# Reshaping a minibinder against a soybean virus protein

The starting design was a helical minibinder of 85 residues, set against Uncharacterized protein 7 from Soybean chlorotic mottle virus.

Target sequence: MNSDSVICLASLSNYCQYHILGIINNRIVPILIDTGASWSHISASFLKTHQIKNCEEKSVRRFDGTTKKLNKKTLIEIDLSGIQNVKLELYVDEEPNKILLGTDFLENFYFKIESDCLFLNQNQHPRFKLHEDKIFEIIQDLTIPNGI

Starting binder: QKLTEEEIEELKKIFREALEKIDKVEDPREAVKIINKGALEVIEVLRKGGKAGLISEISSEKKIDLAEIFNGKNVNYFEELLELQ

Predicted starting complex, target first:
């Protein structure tokens, strides 16, 4: 497989990837675990305005060679699968509907990734294969229907 | 690889029990705990039977995510597919 095919396959894998369910600001959210990302990111749309702070601009190079400049951070509590609660600093991204935990997060654990589970130390988190076109429909259905 | 009658009935029980509990909760955190417990139970049934990954294969073929099943969407259709696999 040539380098162009590898880059293309990595991009396509984001459409059909395994997520864990989490909770941020009392909302159920899908969380992508991405060993190819150095820095964790979260879309601003998941955050309250006061949770977003300016930071020194950082150019973030992903494993696939793309570069993104980020100048905002958040420090928030994230519930992982209803099993673990972590307080984590994430860069804030303007790209919508993305919550991604990279190697900056994973390095804090002895972790193992299996097809149907993520292990973080002793905690077992089931993984769900979600298509991007269905992710928010499914999450919306799981949220309390009359929750505004 | 086919599910046994016992495995099918156990999976149906797991889905139905999770749905009954989810119907009674308003807290998203409790809902996620119920979904994850159910998912772990499904994983264990399949691993004991040597059928790891079968639910993912069926779900991918029909494009029904496990989270959809645990919220009641498509549960009857998915259970019917388990019988025919």
């Amino acid at each position: 497989m040539n380098s162009d095919s590898v880059i293309c396959l990595a991009s396509l894998s984001n459409y059909c990837q395994y997520h864990i369910l989490g909770i941020i600001n009392n909302r159920i959210v899908p969380i992508l675990i991405d060993t190819g990302a150095s820095w964790s990111h979260i879309s601003a749309s998941f955050l309250k305005t006061h949770q977003i702070k300016n930071c020194e601009e950082k150019s973030v190079r992903r494993f696939d060679g793309t570069t993104k400049k980020l100048n905002k951070k958040t420090l928030i509590e994230i519930d992982l699968s209803g099993i673990q609660n972590v307080k984590l600093e994430l860069y804030v991204d303007e790209e919508p509907n993305k919550i991604l935990l990279g190697t900056d997060f994973l390095e804090n654990f002895y972790f193992k990734i299996e097809s149907d589970c993520l292990f973080l130390n002793q905690n077992q988190h089931p993984r769900f294969k979600l298509h991007e076109d269905k992710i928010f429909e499914i999450i919306q259905d799981l949220t309390i229907p009359n929750g505004i | 690889q086919k599910l046994t009658e016992e495995e099918i009935e156990e999976l149906k029980k797991i889905f139905r029990e999770a749905l009954e509990k989810i119907d009674k909760v308003e807290d998203p955190r409790e809902a996620v705990k119920i979904i994850n417990k159910g998912a772990l139970e499904v994983i264990e049934v399949l691993r004991k039977g040597g059928k790891a990954g079968l639910i993912s294969e069926i779900s991918s073929e029909k494009k029904i995510d496990l989270a959809e099943i645990f919220n009641g969407k498509n549960v009857n259709y998915f259970e019917e597919l388990l019988e025919l696999q």

The binder sat on the target with two helices. Helix 2 lay across target strands bearing Leu21, Ile23, Ile28, Pro126 and Phe128. Helix 3 and the following loop reached the target's Lys134, Glu137, Ile138 and Asp141.

Nothing here was measured: every structure and outcome was predicted. Each step was compared with the parent, meaning the best design up to that point.

## 1. E26M/P28L/V32S

Binder Pro28 rested on target Asn26 and Ile28, and binder Val32 on target Ile23, Ile28 and Ser81. Glu26, in a binder loop, had no regular partner.

The replacements severely compromised predicted affinity, leaving no reliable placement on the target. A small polar serine may have suited the greasy patch poorly, although it was not tested alone.

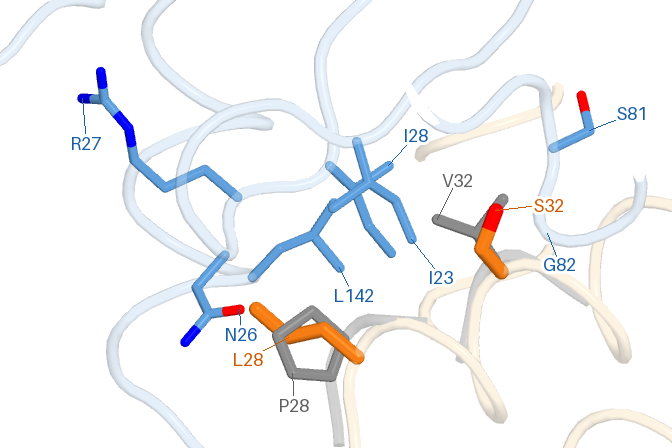
V32S and P28L near target Ile23, Asn26, Ile28 and Ser81, with old side chains gray, new ones orange and target residues blue. These views use one predicted model apiece and draw its polar contacts as dashes; some don't hold up in repeat predictions, and the text doesn't count them.

## 2. G53E/L54K/E68D

In binder helix 3, Glu68 formed a salt bridge with target Lys134 and touched target Ile138. Binder Gly53 and Leu54 made no lasting contact.

Computed affinity declined steeply from the parent, and the binding position became uncertain. The shorter aspartate may have missed the lysine, or the two added charges may have disturbed the helix.

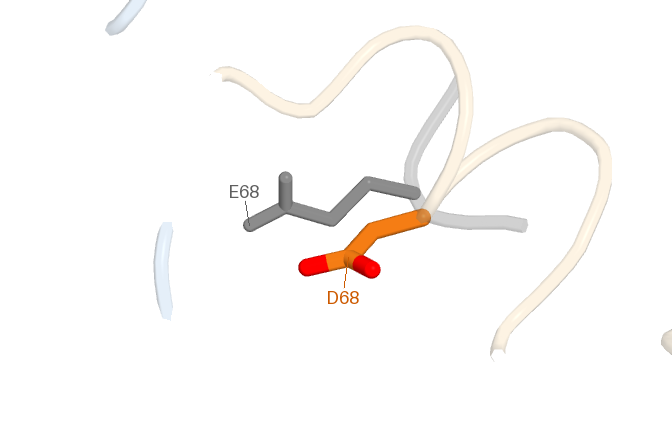
E68D, with the old binder overlaid on the new pose and no target residue near enough to draw.

## 3. R47K/S60F/K63D

Binder Ser60 hydrogen-bonded to target Lys129, and the backbone of binder Lys63 to target Lys134. Arg47, on binder helix 2, had no consistent contact.

Predicted affinity went far down, and no dependable complex emerged. Phenylalanine lacks serine's hydroxyl and aspartate reverses lysine's charge, so either could have contributed.

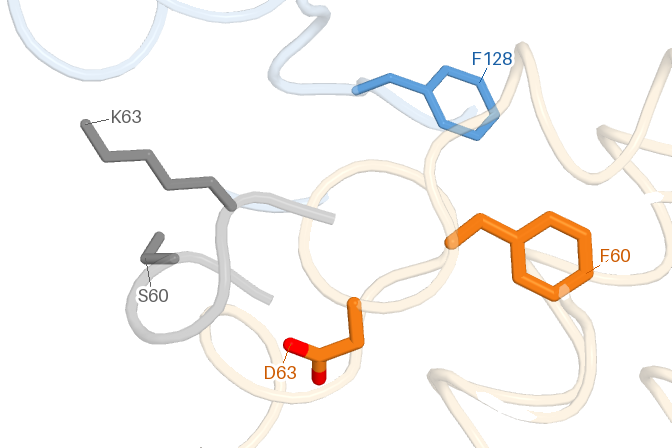
S60F and K63D near target Phe128, with the old binder overlaid on the new pose.

## 4. E26Y/N36A/R47T

Binder Asn36 hydrogen-bonded to the backbone of target Ser81 and lay against target Pro126. Binder Glu26 and Arg47 lacked stable partners.

The target was predicted to find this a much looser partner, with no well-defined pose. Losing the hydrogen bond at position 36 was a plausible cause, but could not be separated from the other changes.

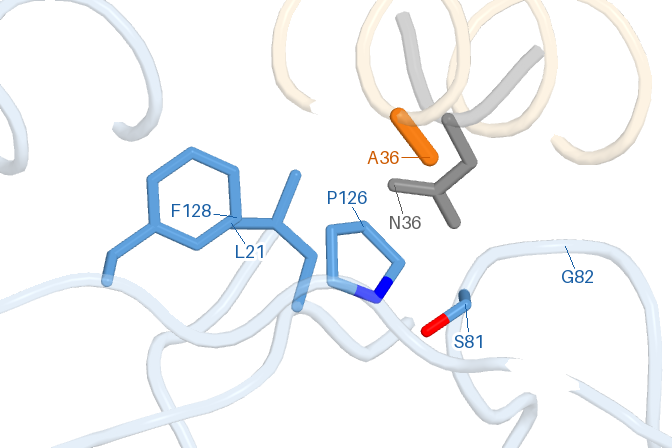
N36A among target Leu21, Ser81, Pro126 and Phe128.

## 5. E68M/N71S/E80K

Binder Glu68 paired with target Lys134, and binder Asn71 touched target Leu142. Glu80, on binder helix 4, did not engage the target.

The modelled effect on binding was about neutral, and the parent stayed. Met68 lost the salt bridge but still touched target Ile138, while the backbone of Ser71 bonded to target Asn146. The salt bridge seemed dispensable, though new contacts may have compensated.

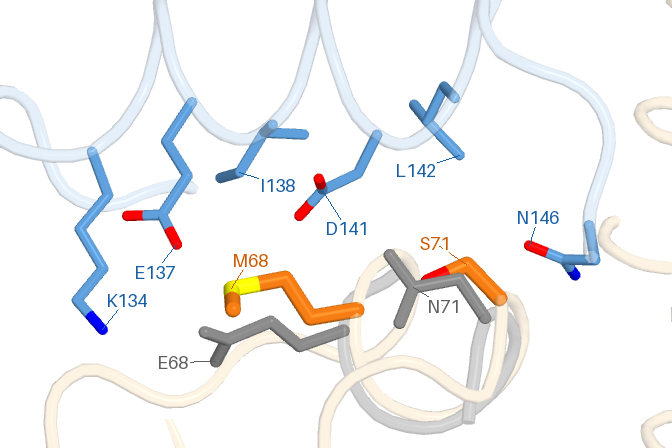
E68M and N71S near target Lys134, Ile138, Leu142 and Asn146.

## 6. P28I/N36T/A39H

Along binder helix 2, Pro28 touched target Asn26 and Ile28, Asn36 bonded to target Ser81, and Ala39 faced target Pro126 and Phe128.

Under this variant, the predicted interaction was favoured, and it became the parent. Binder Ile28 also reached target Ile23 and Arg27. Thr36 kept the backbone bond and added target Ile83, while His39 retained alanine's contacts and bonded to the backbone of target Arg127. Side chains that both pack and hydrogen-bond probably suited this surface, but none could be credited alone.

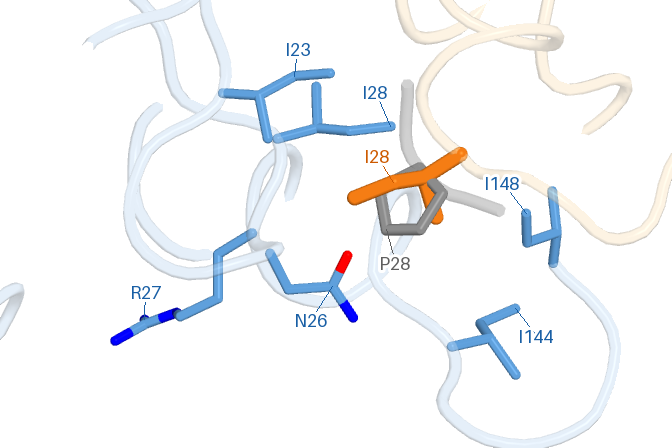
P28I near target Ile23, Asn26, Arg27 and Ile28.

## 7. F70E/N71S/L81F

Binder Asn71 now bonded to the backbone of target Asp141 and touched target Leu142. Binder Phe70 and Leu81 had no persistent target contacts.

The replacements compromised predicted affinity. In a shifted pose, Glu70 bonded to the backbone of target Ile28, but Ser71 and Phe81 found no partner. The new bond perhaps failed to repay the lost contacts, or the cost of placing a charge beside hydrophobic residues.

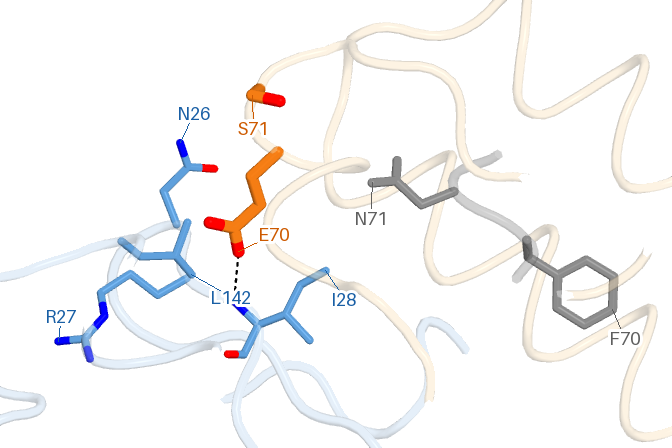
F70E and N71S near target Ile28 and Leu142, with the old binder overlaid on the new pose.

## 8. E80K

This replacement reversed the charge of binder Glu80, which lay outside the interface.

Computed affinity showed no real departure from the parent, which was retained. Lys80 also stayed off the target. The pose shifted, with contacts gained and lost elsewhere, but this position appeared indifferent to charge.

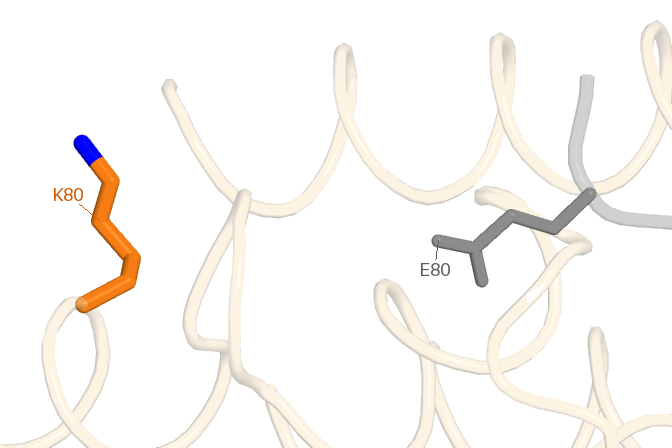
E80K, with the old binder overlaid on the new pose and no target residue within drawing range.

## 9. R47K/Y77S/E80K

In this parent, binder Arg47 formed salt bridges with target Glu114 and Asp116. Tyr77 and Glu80, on binder helix 4, had no regular target partners.

Predicted affinity stayed roughly flat, and the replacements were not kept. The pose shifted, and none of the new residues held a contact. The arginine's salt bridges therefore seemed to contribute little, as is common for exposed ion pairs.

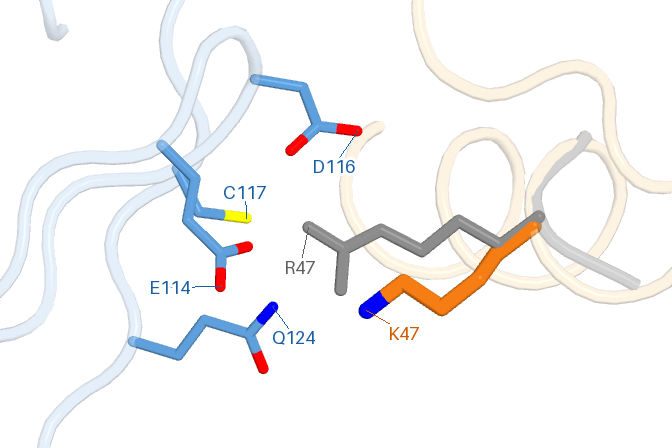
R47K near target Glu114, Asp116, Cys117 and Gln124.

## 10. K62F

Binder Lys62, on helix 3, made no sustained contact with the target.

With phenylalanine there, the target was expected to find the binder a slightly tighter partner, and K62F was carried forward. Phe62 made no sustained contact either. The pose shifted, and binder Arg29 gained a salt bridge with target Asp79 while some other helix 2 packing was lost. The contacts did not clearly explain the gain.

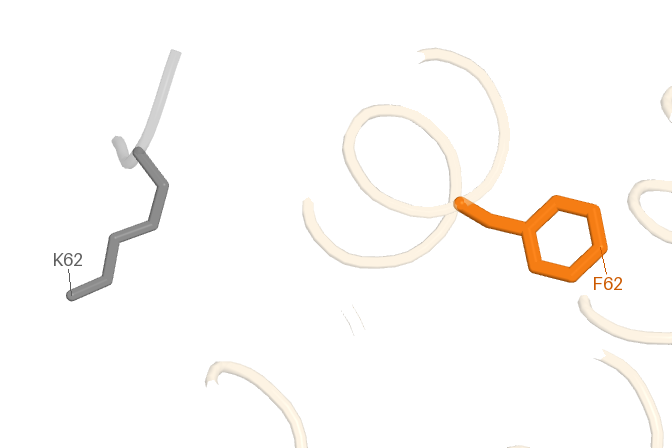
K62F, with the old binder overlaid on the new pose and no target residue close enough to show.

## 11. I28P/K63V/N71Q

Binder Ile28 touched target Ile23 and Asn26 through Ile28. Binder Lys63 lay on target Leu21 and Phe128 and bonded to the backbone of target Pro126. Binder Asn71 bonded to the backbone of target Leu142.

The modelled effect on binding was an improvement, giving a new parent. The restored Pro28 touched target Asn26 and Ile28, Val63 kept both hydrophobic contacts, and Gln71 only grazed the target. As the pose shifted, binder Val32 and Ile35 gained contact with target Leu21. Valine may have covered this patch without burying a charge, though its share was not isolated.

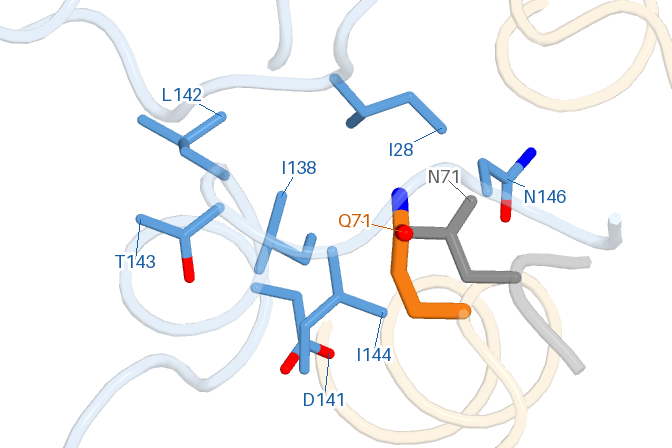
N71Q near target Ile138, Asp141, Leu142 and Asn146.

## 12. E26M/I35W/H39D

Binder Glu26 brushed target Ile148, and binder Ile35 rested on target Leu21. Binder His39 covered target Pro126 through Phe128, bonding to the backbone there.

Under this variant, the predicted interaction was strongly disfavoured, and the binder took a different pose. Trp35 still touched target Leu21, Asp39 scarcely reached target Arg127, and Met26 had no partner. Tryptophan's bulk, the loss of histidine's packing and bond, or both probably displaced the helix.

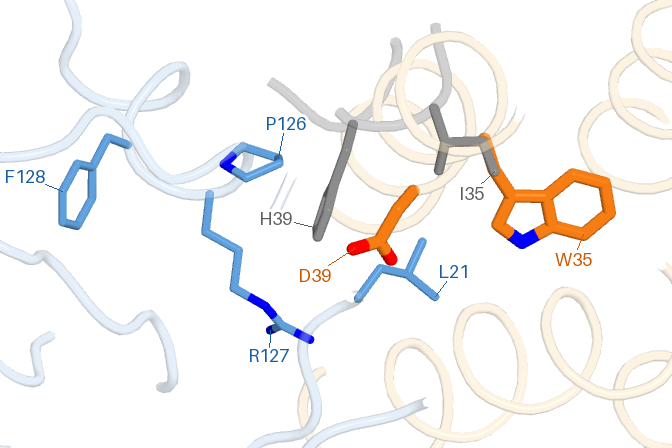
H39D and I35W near target Leu21, Pro126, Arg127 and Phe128.

## 13. V63Y

Binder Val63 sat against target Leu21 and Phe128.

This single replacement severely compromised predicted affinity. Tyr63 touched the same residues, but the pose shifted and binder Ser60 and Ile64 lost target Phe128. Since flexible lysine had also fitted here, the rigid, bulky ring probably wedged helix 3 away.

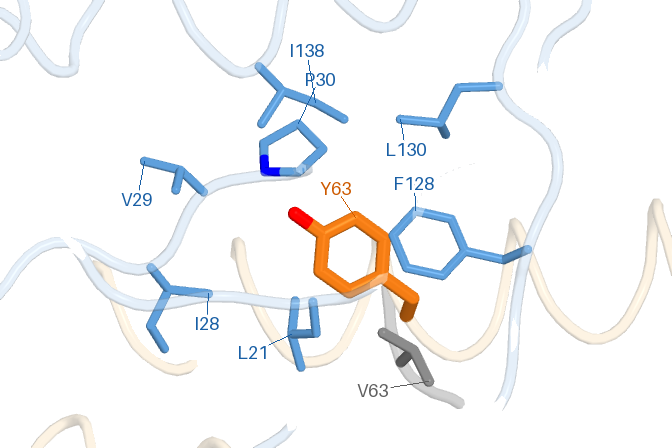
V63Y among target Leu21, Pro30, Phe128 and Leu130.

## 14. H39V/I55G/E68H

Binder His39 held the backbone of target Arg127, and binder Ile55 touched target Asp116. Binder Glu68 lay near the like-charged target Glu137.

Computed affinity declined from the parent. His68 bonded to the backbone of target Glu137, but Val39 kept only target Pro126, and Gly55 lost its contact. Removing the bond at position 39 and putting glycine in a helix may have outweighed any relief of repulsion.

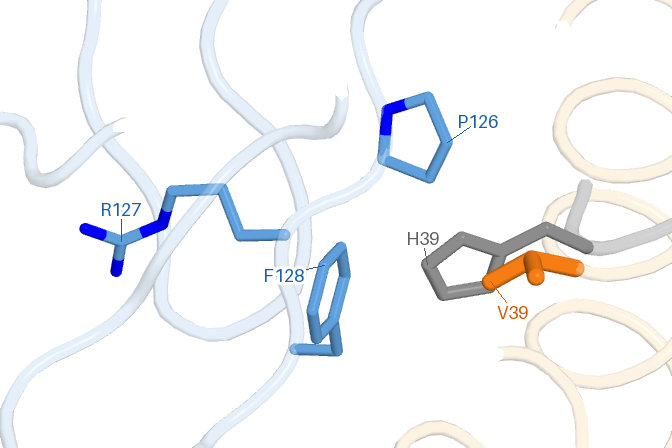
H39V beside target Pro126, Arg127 and Phe128.

## The final design and what the target wants

The best design came from step 11 and was predicted to bind far better than the start. It carried N36T/A39H/K62F/K63V/N71Q, with position 28 back at proline.

Final binder: QKLTEEEIEELKKIFREALEKIDKVEDPREAVKIITKGHLEVIEVLRKGGKAGLISEISSEFVIDLAEIFQGKNVNYFEELLELQ

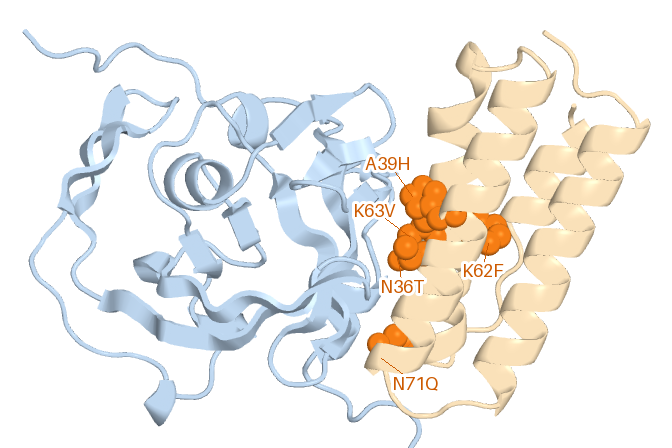
The final complex, with the target pale blue, the binder pale orange and side chains that differ from the start as orange spheres.

The predictions favoured compact hydrophobic side chains at binder positions 28, 32, 35 and 63, covering target Leu21, Ile23, Ile28 and Phe128. Around this patch they favoured hydrogen bonds to the target's backbone: binder Thr36 to Ser81, binder His39 to Arg127 and binder Ser60 to Lys129. Salt bridges from binder positions 47 and 68 seemed expendable, and the charge at 80 mattered little.

The clearest thing to avoid was a bulky ring such as tyrosine at binder position 63. Evidence from combined replacements also argued, less directly, against serine at 32, tryptophan at 35, acidic residues at 39, 63 or 70, and removing the hydrogen-bonding groups at 36, 39 and 60.